Q: What is the target, and where does the binder sit on it?

A: It is a bacterial bacteriocin immunity protein, and the binder, a nanobody, sits across its helices and adjoining loops. All structures and outcomes here are computed predictions, not laboratory measurements.

Q: Here is the target sequence: MDFTKEEKLLNAISKVYNEATIDDYPDLKEKLFLYSKEISEGKSVGEVSMKLSSFLGRYILKHKFGLPKSLIELQEIVSKESQVYRLSLI

And the starting nanobody, numbered sequentially rather than by an antibody scheme: QLQLVESGGGLVQAGGSMRLSCAASGSILYAFLGWHRQAPGKQRELVAAIILGMTRYDDSVKGRFTISRDNTKNTVYLQMNSLKVEDTAVYYCARVQTSGGRSTTYWGQGTQVTVSS

Predicted complex (target, then binder):
């Protein structure tokens, strides 16, 4: 597999962003674009994943049902990267 | 070094259409790309941006402008429909490139779009 961590994260965000249901969640849609921009501007995947994982955790609890189906996959990716990043800071 | 070359600007009557092109010297697949514009006496403003299949538009152009790209030609486009006199500006293509955790914004030279009533 030739994808970097940045590319993997961007692809996962894009998958959620492009689901038809994203239009029912404009604040989620906006956050996904902004975090994609942060990655493109050179922020670390670990740092962005930490912020995005925190946002998604609160967002999922708030909405409970009807969220884009690929959001689960994105949350899994950012939770893993966030944990790896936190361990690297020790 | 990444180079960006805009083309397609010119004079158009209000209500008309125009397509701008921006050819990049390298791959644009994962790049953050945008079209900005600067009208006389105004600050440069982001008009449309694209990364992968994710797009965002300034409210003043939503429904009228479409950003798109052709990754095989390393080219990003701005399709402008239903043009208004207030769309008159120099339009710039921009790309954010990241190396070693630092980002640099590369700008094209700009192309003039003039919308006449």
């Amino acid at each position: 597999m030739d994808f970097t961590k940045e590319e993997k994260l961007l692809n996962a965000i894009s998958k959620v962003y492009n689901e038809a249901t994203i239009d029912d969640y404009p604040d989620l849609k906006e956050k996904l674009f902004l975090y994609s921009k942060e990655i493109s501007e050179g922020k670390s995947v670990g740092e962005v994943s930490m912020k995005l994982s925190s946002f998604l955790g609160r967002y999922i609890l708030k909405h409970k049902f009807g969220l884009p189906k690929s959001l689960i996959e994105l949350q899994e990716i950012v939770s893993k990267e966030s944990q790896v990043y936190r361990l690297s800071l020790i | 070094q990444l180079q960006l070359v805009e083309s397609g600007g010119g004079l158009v009557q209000a209500g008309g259409s125009m397509r701008l092109s921006c050819a990049a010297s390298g791959s644009i697949l994962y790049a953050f790309l945008g079209w900005h514009r600067q009208a006389p006496g105004k600050q440069r403003e982001l008009v449309a941006a694209i990364i992968l299949g994710m797009t965002r538009y300034d409210d003043s152009v939503k429904g009228r402008f479409t950003i798109s790209r052709d990754n095989t030609k390393n080219t990003v486009y701005l399709q402008m429909n239903s043009l208004k006199v207030e769309d008159t500006a120099v339009y710039y293509c921009a790309r954010v490139q990241t190396s070693g955790g630092r980002s640099t914004t590369y700008w094209g030279q700009g192309t003039q779009v003039t919308v006449s009533s």

How do they meet?

A: CDR1 lies against the target's N-terminal region and the helix carrying Phe33 and Ser40. CDR2 spans that helix and the one carrying Leu10 and Tyr17, while CDR3 reaches target Ser40 to Gly42. Each mutant is built on and compared with the incumbent, the best design so far.

Q: What does L52T do?

A: Binder Leu52, in CDR2, rests on target Leu10 and Ser14. The replacement is predicted to weaken binding, so the start remains the incumbent. No reliable pose emerges, but threonine is shorter and more polar, and probably covers target Leu10 less well.

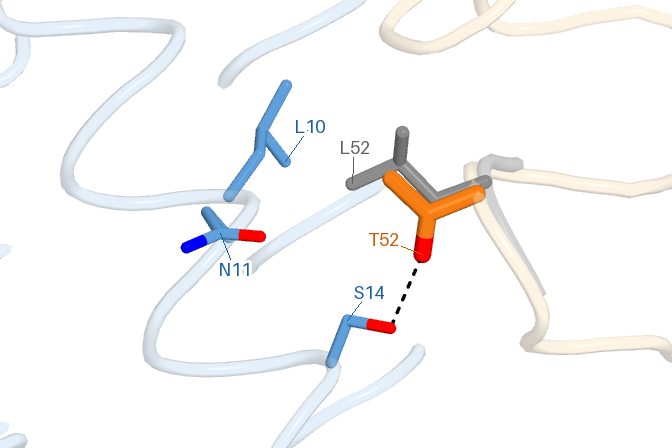
L52T beside target Leu10, Asn11 and Ser14, with the old side chain gray, the new one orange and target residues blue. Each close-up shows one of several predicted models, with close polar atoms joined by dashes; the description keeps to bonds found in a majority of the models.

Q: And A49Y/M54N, both in CDR2?

A: Ala49 only grazes target Phe33, whereas Met54 lies against target Ile13, Ser14, Tyr17, Phe33 and Ser36. This mutant comes out far behind in the prediction and cannot be placed with confidence. Asparagine may be too polar for that largely hydrophobic patch, or tyrosine too bulky for alanine's space; the pair does not separate these causes.

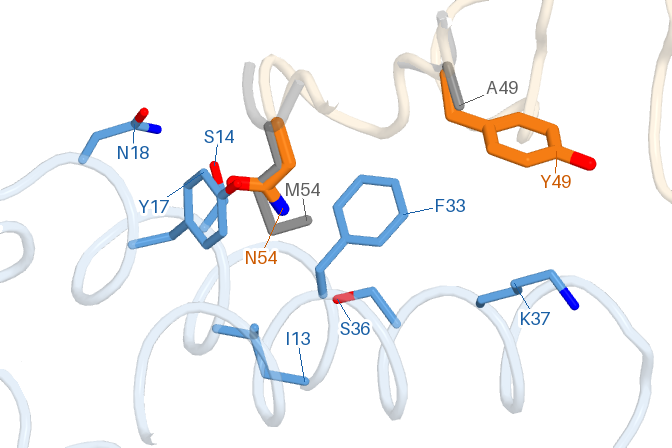
A49Y/M54N laid onto the earlier pose, near target Ile13, Tyr17 and Phe33.

Q: How does Y30H/S103H fare?

A: Tyr30 in CDR1 contacts target Phe3, Glu7, Leu10 and Asn11, hydrogen bonding to the last. Ser103 in CDR3 touches target Glu41 and bonds to its backbone. The pair is computed to be strongly unfavorable, with no trustworthy pose. Histidine's smaller ring may fail to span tyrosine's patch, though either replacement could contribute.

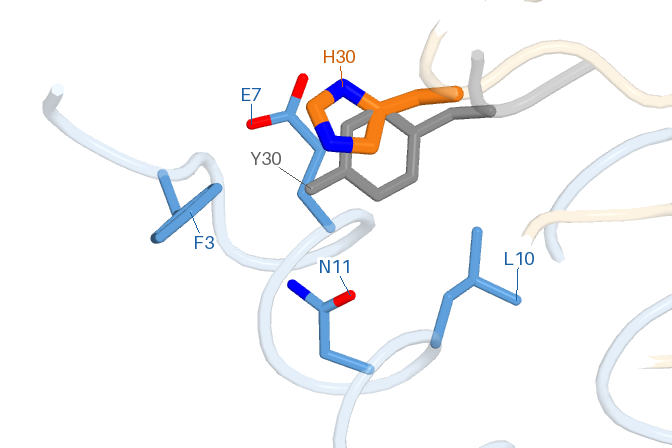
Y30H with target Phe3, Glu7, Leu10 and Asn11.

Q: What about M54Y alone?

A: Met54 bridges the two helices, from target Tyr17 to Phe33. The mutant comes out about level in the prediction, and the incumbent stays. The binder adopts a different pose, however, with Tyr54 against target Glu6, Glu7 and Leu10 and a backbone hydrogen bond linking it to Ser40. The tie therefore does not show that tyrosine fits methionine's site.

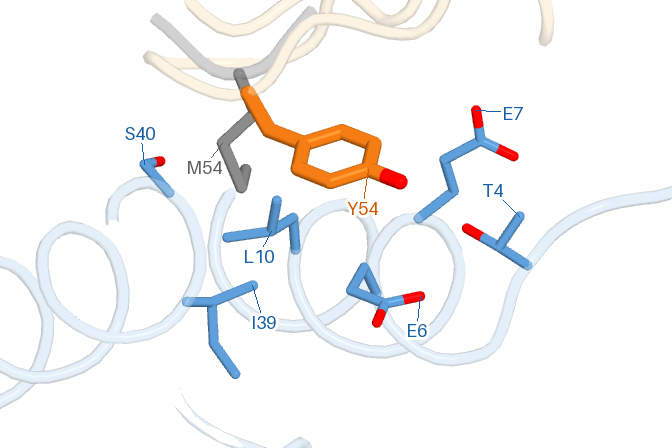
M54Y with the old binder laid onto the new pose, near target Glu6, Glu7, Leu10 and Ser40.

Q: What happens with R56L?

A: Arg56 in CDR2 forms a salt bridge with target Glu30 and leans on Phe33. The replacement is predicted to weaken binding. Leucine keeps the Phe33 contact but loses the bridge, and a purely nonpolar side chain may be a poor neighbor for the acidic Glu30.

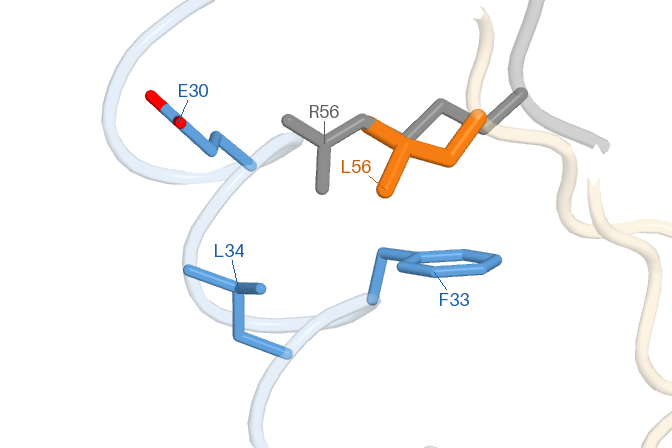
R56L beside target Glu30, Phe33 and Leu34.

Q: And Y30H/T55L?

A: Tyr30 covers the patch around target Asn11, and Thr55 in CDR2 makes a backbone hydrogen bond to target Tyr17. The prediction puts this mutant far behind, its placement uncertain. A backbone bond need not depend on the side chain, so suspicion falls on the recurring His30, though it is not isolated.

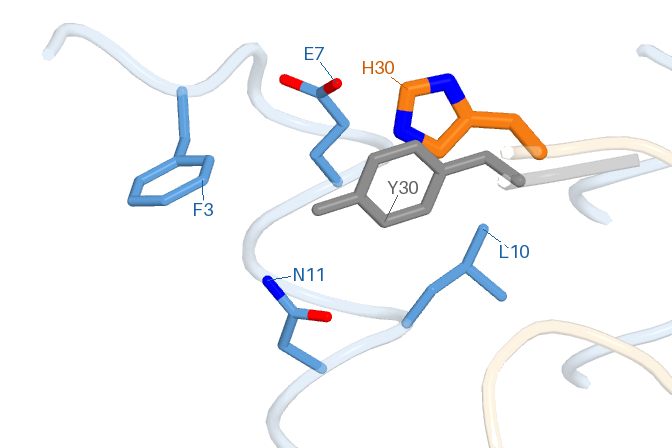
Y30H among target Phe3, Glu7, Leu10 and Asn11.

Q: What does Y30Q/R56H give?

A: It removes both the ring beside target Phe3 and Leu10 and the arginine paired with target Glu30. Binding is predicted to weaken greatly, and no dependable pose results. Glutamine can hydrogen bond but lacks a broad aromatic face, while histidine is short and mostly uncharged, so both may cost something.

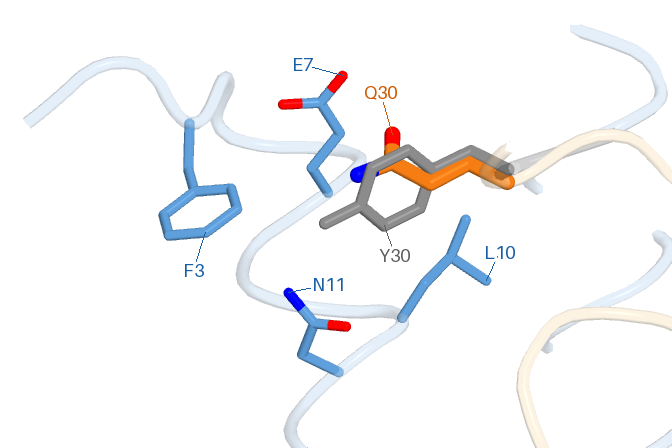
Y30Q laid onto the earlier pose, with target Phe3, Glu7, Leu10 and Asn11.

Q: How about Y30R by itself?

A: Tyr30 touches the acidic target Glu7 as well as Phe3, Leu10 and Asn11. Arginine is computed to be strongly unfavorable, leaving the complex poorly defined. This isolates position 30, and suggests that ring packing and the Asn11 hydrogen bond are worth more than a possible charge pair with Glu7.

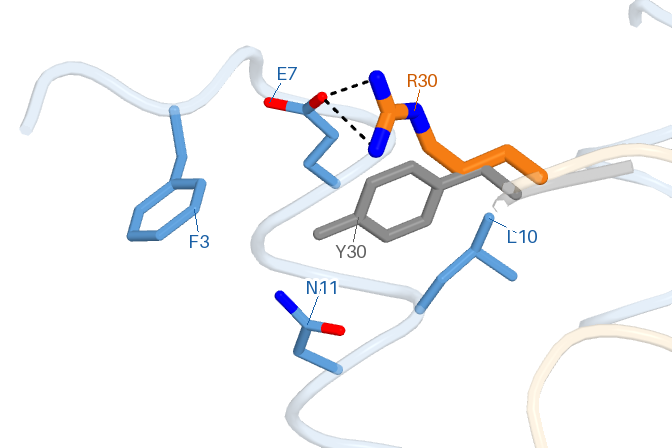
R30 replacing tyrosine in Y30R, near target Phe3, Glu7, Leu10 and Asn11.

Q: Where does A49I/M54H land?

A: Ala49 sits at the edge of target Phe33, and Met54 lies between the helices. Predicted binding is essentially unchanged, so the start is kept. Again the pose differs: Ile49 meets target Glu7, while His54 hydrogen bonds to Glu7 and contacts Leu10. As with tyrosine, a ring at position 54 may favor another docking arrangement.

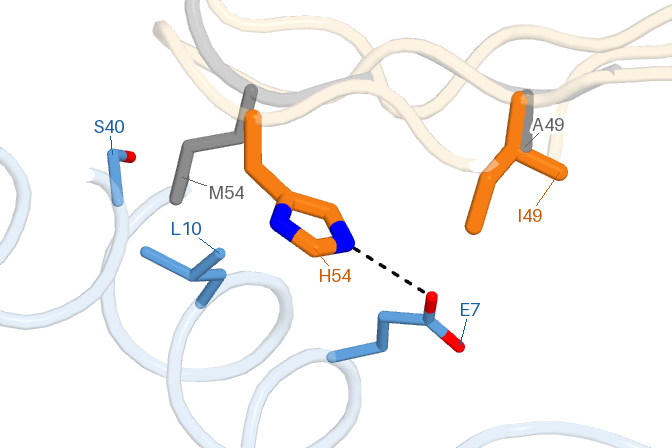
A49I/M54H with the old binder laid onto the new pose, near target Glu7, Leu10 and Ser40.

Q: And Y30K/F32D, both in CDR1?

A: Tyr30 faces the target's N-terminal region, while binder Phe32 rests on target Phe33, Lys37 and Ser40. This mutant comes out behind in the prediction, without a convincing pose. Although target Glu7 and Lys37 offer opposite charges, these probably cannot repay the loss of two aromatic surfaces.

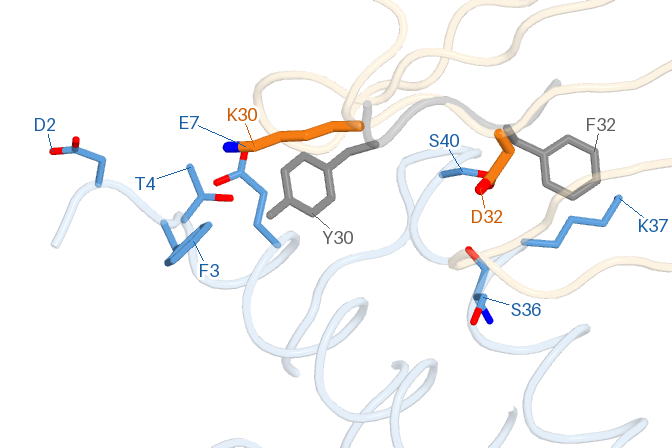
Y30K/F32D laid onto the earlier pose, near target Phe3, Glu7, Lys37 and Ser40.

Q: What comes of M54L/R56F?

A: Met54 and Arg56 both touch target Phe33, with the methionine also reaching Ile13 and Tyr17 and the arginine Glu30. The pair is predicted to weaken binding sharply, and its contacts are unresolved. Hydrophobicity alone seems insufficient: branched leucine may fit worse than flexible methionine, and phenylalanine offers Glu30 no polar partner.

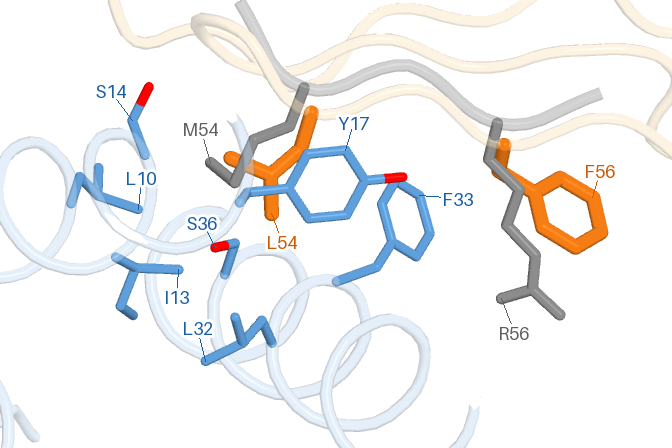
M54L/R56F with target Ile13, Ser14, Tyr17 and Phe33.

Q: What about Y30Q/T55A?

A: Tyr30 hydrogen bonds to target Asn11 amid its packing contacts, and Thr55 has the backbone bond to target Tyr17. The computed effect is very unfavorable, with no secure placement. Losing tyrosine is the likelier cause, since every mutant lacking it falls behind, but alanine may contribute.

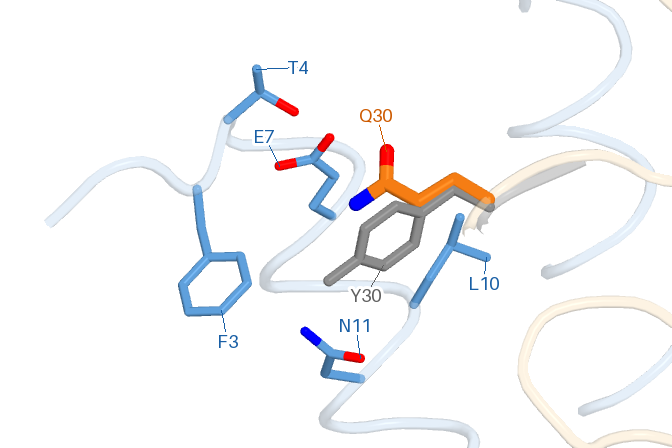
Y30Q laid onto the earlier pose, beside target Phe3, Thr4, Glu7, Leu10 and Asn11.

Q: And I51L/M54D?

A: Ile51 in CDR2 contacts target Leu10 and Ser36, next to Met54's patch around Ile13 and Tyr17. The mutant comes out far behind in the prediction and finds no settled pose. Burying aspartate's charge there would plausibly be costly, although the altered branching at position 51 could also matter.

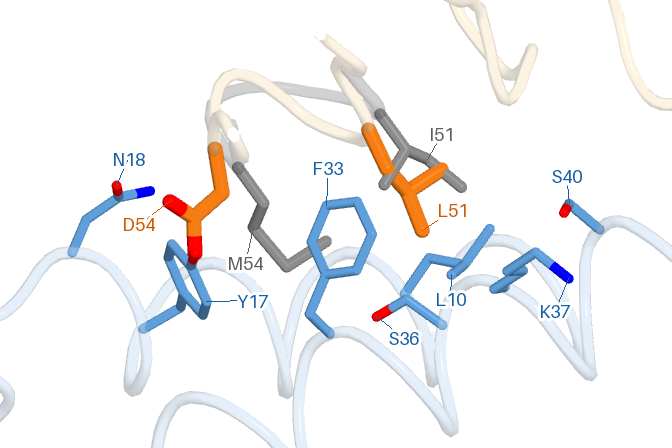
I51L/M54D laid onto the earlier pose, near target Leu10, Tyr17, Phe33 and Ser36.

Q: What does T55D do on its own?

A: Thr55 engages the target only through its backbone bond to Tyr17. The replacement is computed to be about neutral and is not carried forward. Asp55 keeps that bond, which probably explains why even a new charge makes little difference.

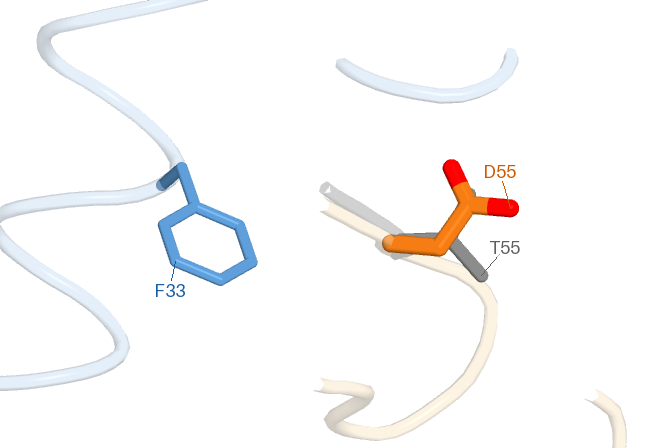
T55D shown with target Phe33.

Q: How does L52F fare?

A: Leu52 sits against target Leu10 and Ser14. Phenylalanine is predicted to weaken binding greatly, and no credible pose remains. The ring may be too large for this spot. With the smaller threonine also behind, the position seems to need leucine's size and shape.

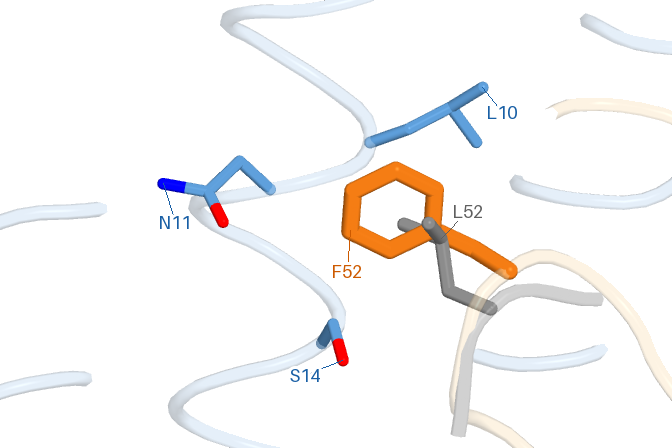
L52F beside target Leu10, Asn11 and Ser14.

Q: And F32L?

A: Binder Phe32 lies on target Phe33, Lys37 and Ser40. This replacement is predicted to strengthen binding, and the mutant becomes the incumbent. Binder Leu32 keeps only the Ser40 contact, but Ile51 now reaches target Phe33. A smaller hydrophobic side chain may let the neighboring CDR2 settle better against the helix.

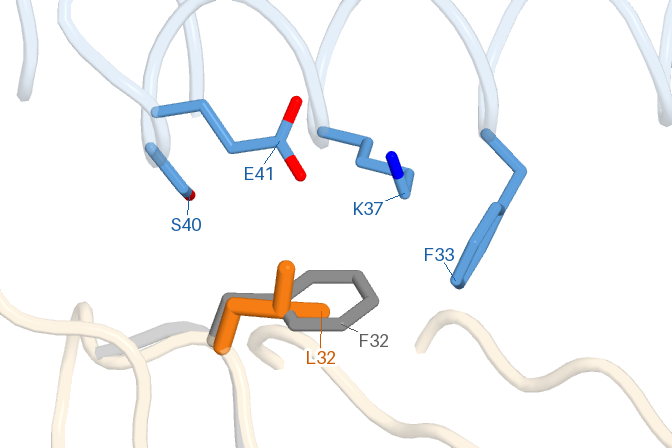
F32L with target Phe33, Lys37, Ser40 and Glu41.

Q: What does L52F do with F32L in place?

A: Leu52 still touches target Leu10 and Ser14. The mutant comes out far behind the new incumbent in the prediction, again with no reliable pose, so Leu52 stays. The change at position 32 apparently does not relieve any crowding here.

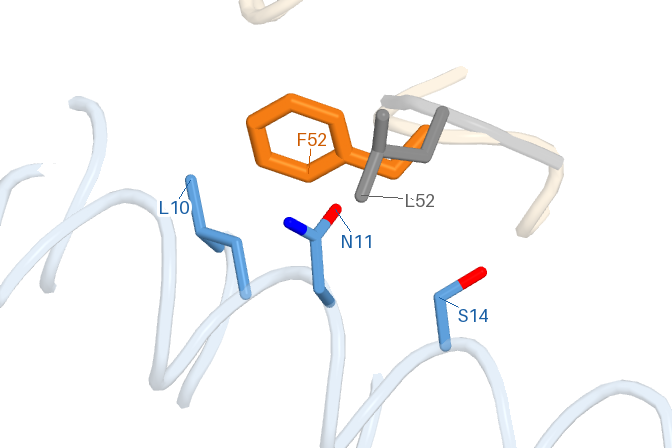
L52F laid onto the earlier pose, near target Leu10, Asn11 and Ser14.

Q: What about R56N/S103A?

A: In the incumbent, Arg56 pairs with target Glu30 and touches Phe33, while Ser103 rests against target Glu41. The combination is computed to be favorable, and both replacements are kept. Asn56 retains Phe33 and Ala103 retains Glu41, but the salt bridge goes, as does Met54's contact with Phe33. These contacts do not explain the gain, and neither replacement can be credited alone. The bridge is evidently dispensable in this setting.

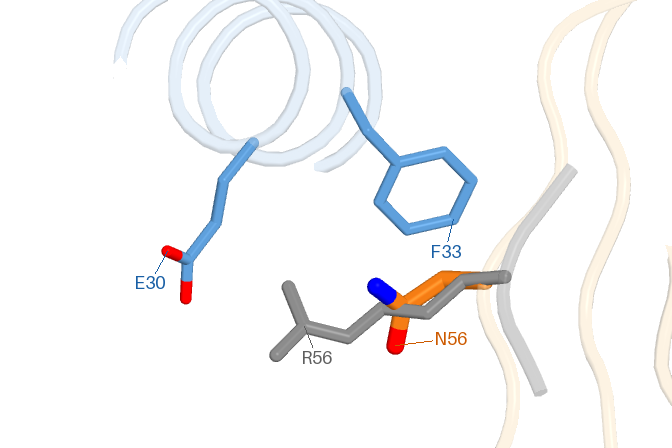
R56N beside target Glu30 and Phe33.

Q: And G53T/S99V?

A: Gly53 in CDR2 only brushes target Ser14 and Tyr17, and Ser99 in CDR3 has no consistent contact. This mutant comes out ahead in the prediction and becomes the incumbent. Thr53 hydrogen bonds to target Asn18, while Val99 skims target Thr4 and Glu6. Binder Tyr30, Met54 and Thr98 gain contacts with target Phe3, Phe33 and Glu6, respectively, and Ala103 leaves Glu41. The new bond is a plausible reason, but valine could also help by reshaping CDR3.

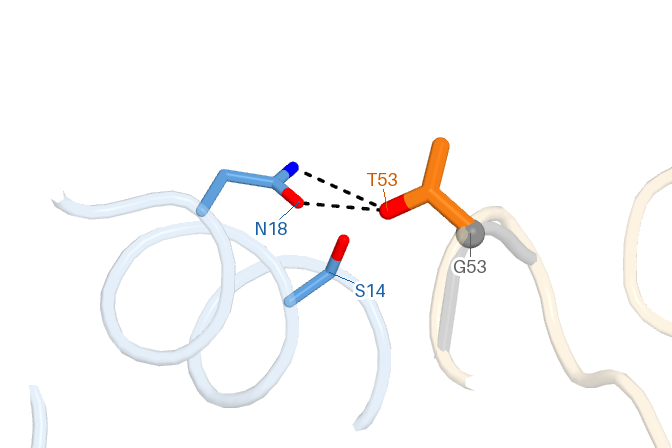
G53T with target Ser14 and Asn18.

Q: Which design is best overall?

A: The one carrying F32L/G53T/R56N/S99V/S103A, which comes out far ahead of the start in the prediction and has a confidently modelled interface. Its sequence is: QLQLVESGGGLVQAGGSMRLSCAASGSILYALLGWHRQAPGKQRELVAAIILTMTNYDDSVKGRFTISRDNTKNTVYLQMNSLKVEDTAVYYCARVQTVGGRATTYWGQGTQVTVSS

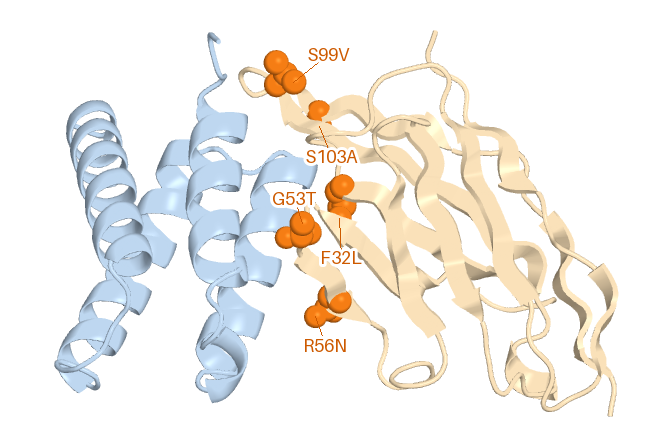
The whole final complex, with the target pale blue, the binder pale orange and side chains that differ from the start as orange spheres.

Q: What does this target want from a binder?

A: In CDR1, the predictions favor tyrosine at 30, lying on target Phe3 and Glu7 and hydrogen bonding to Asn11. At 32 they prefer leucine to phenylalanine, and in the final complex it meets target Lys37, Ser40 and Glu41.

In CDR2, they favor an aliphatic cluster of Ile51, Leu52 and Met54 over target Leu10, Ile13, Tyr17 and Phe33. Polar residues border it: Thr53 bonds to target Asn18 and Asn56 touches Phe33, though each arrives with a second replacement. Position 55 works through the backbone and accepts aspartate. In CDR3, Thr98 hydrogen bonds to the backbone of target Ile39, Ser40 and Gly42, while Gly100 and Gly101 make backbone bonds to target Glu6; no mutant probes these three binder positions.

The predictions disfavor giving up Tyr30, threonine or phenylalanine at 52, and leucine at 56. They also favor keeping Met54, since mutants that replace it either fall far behind or merely draw level in a different pose.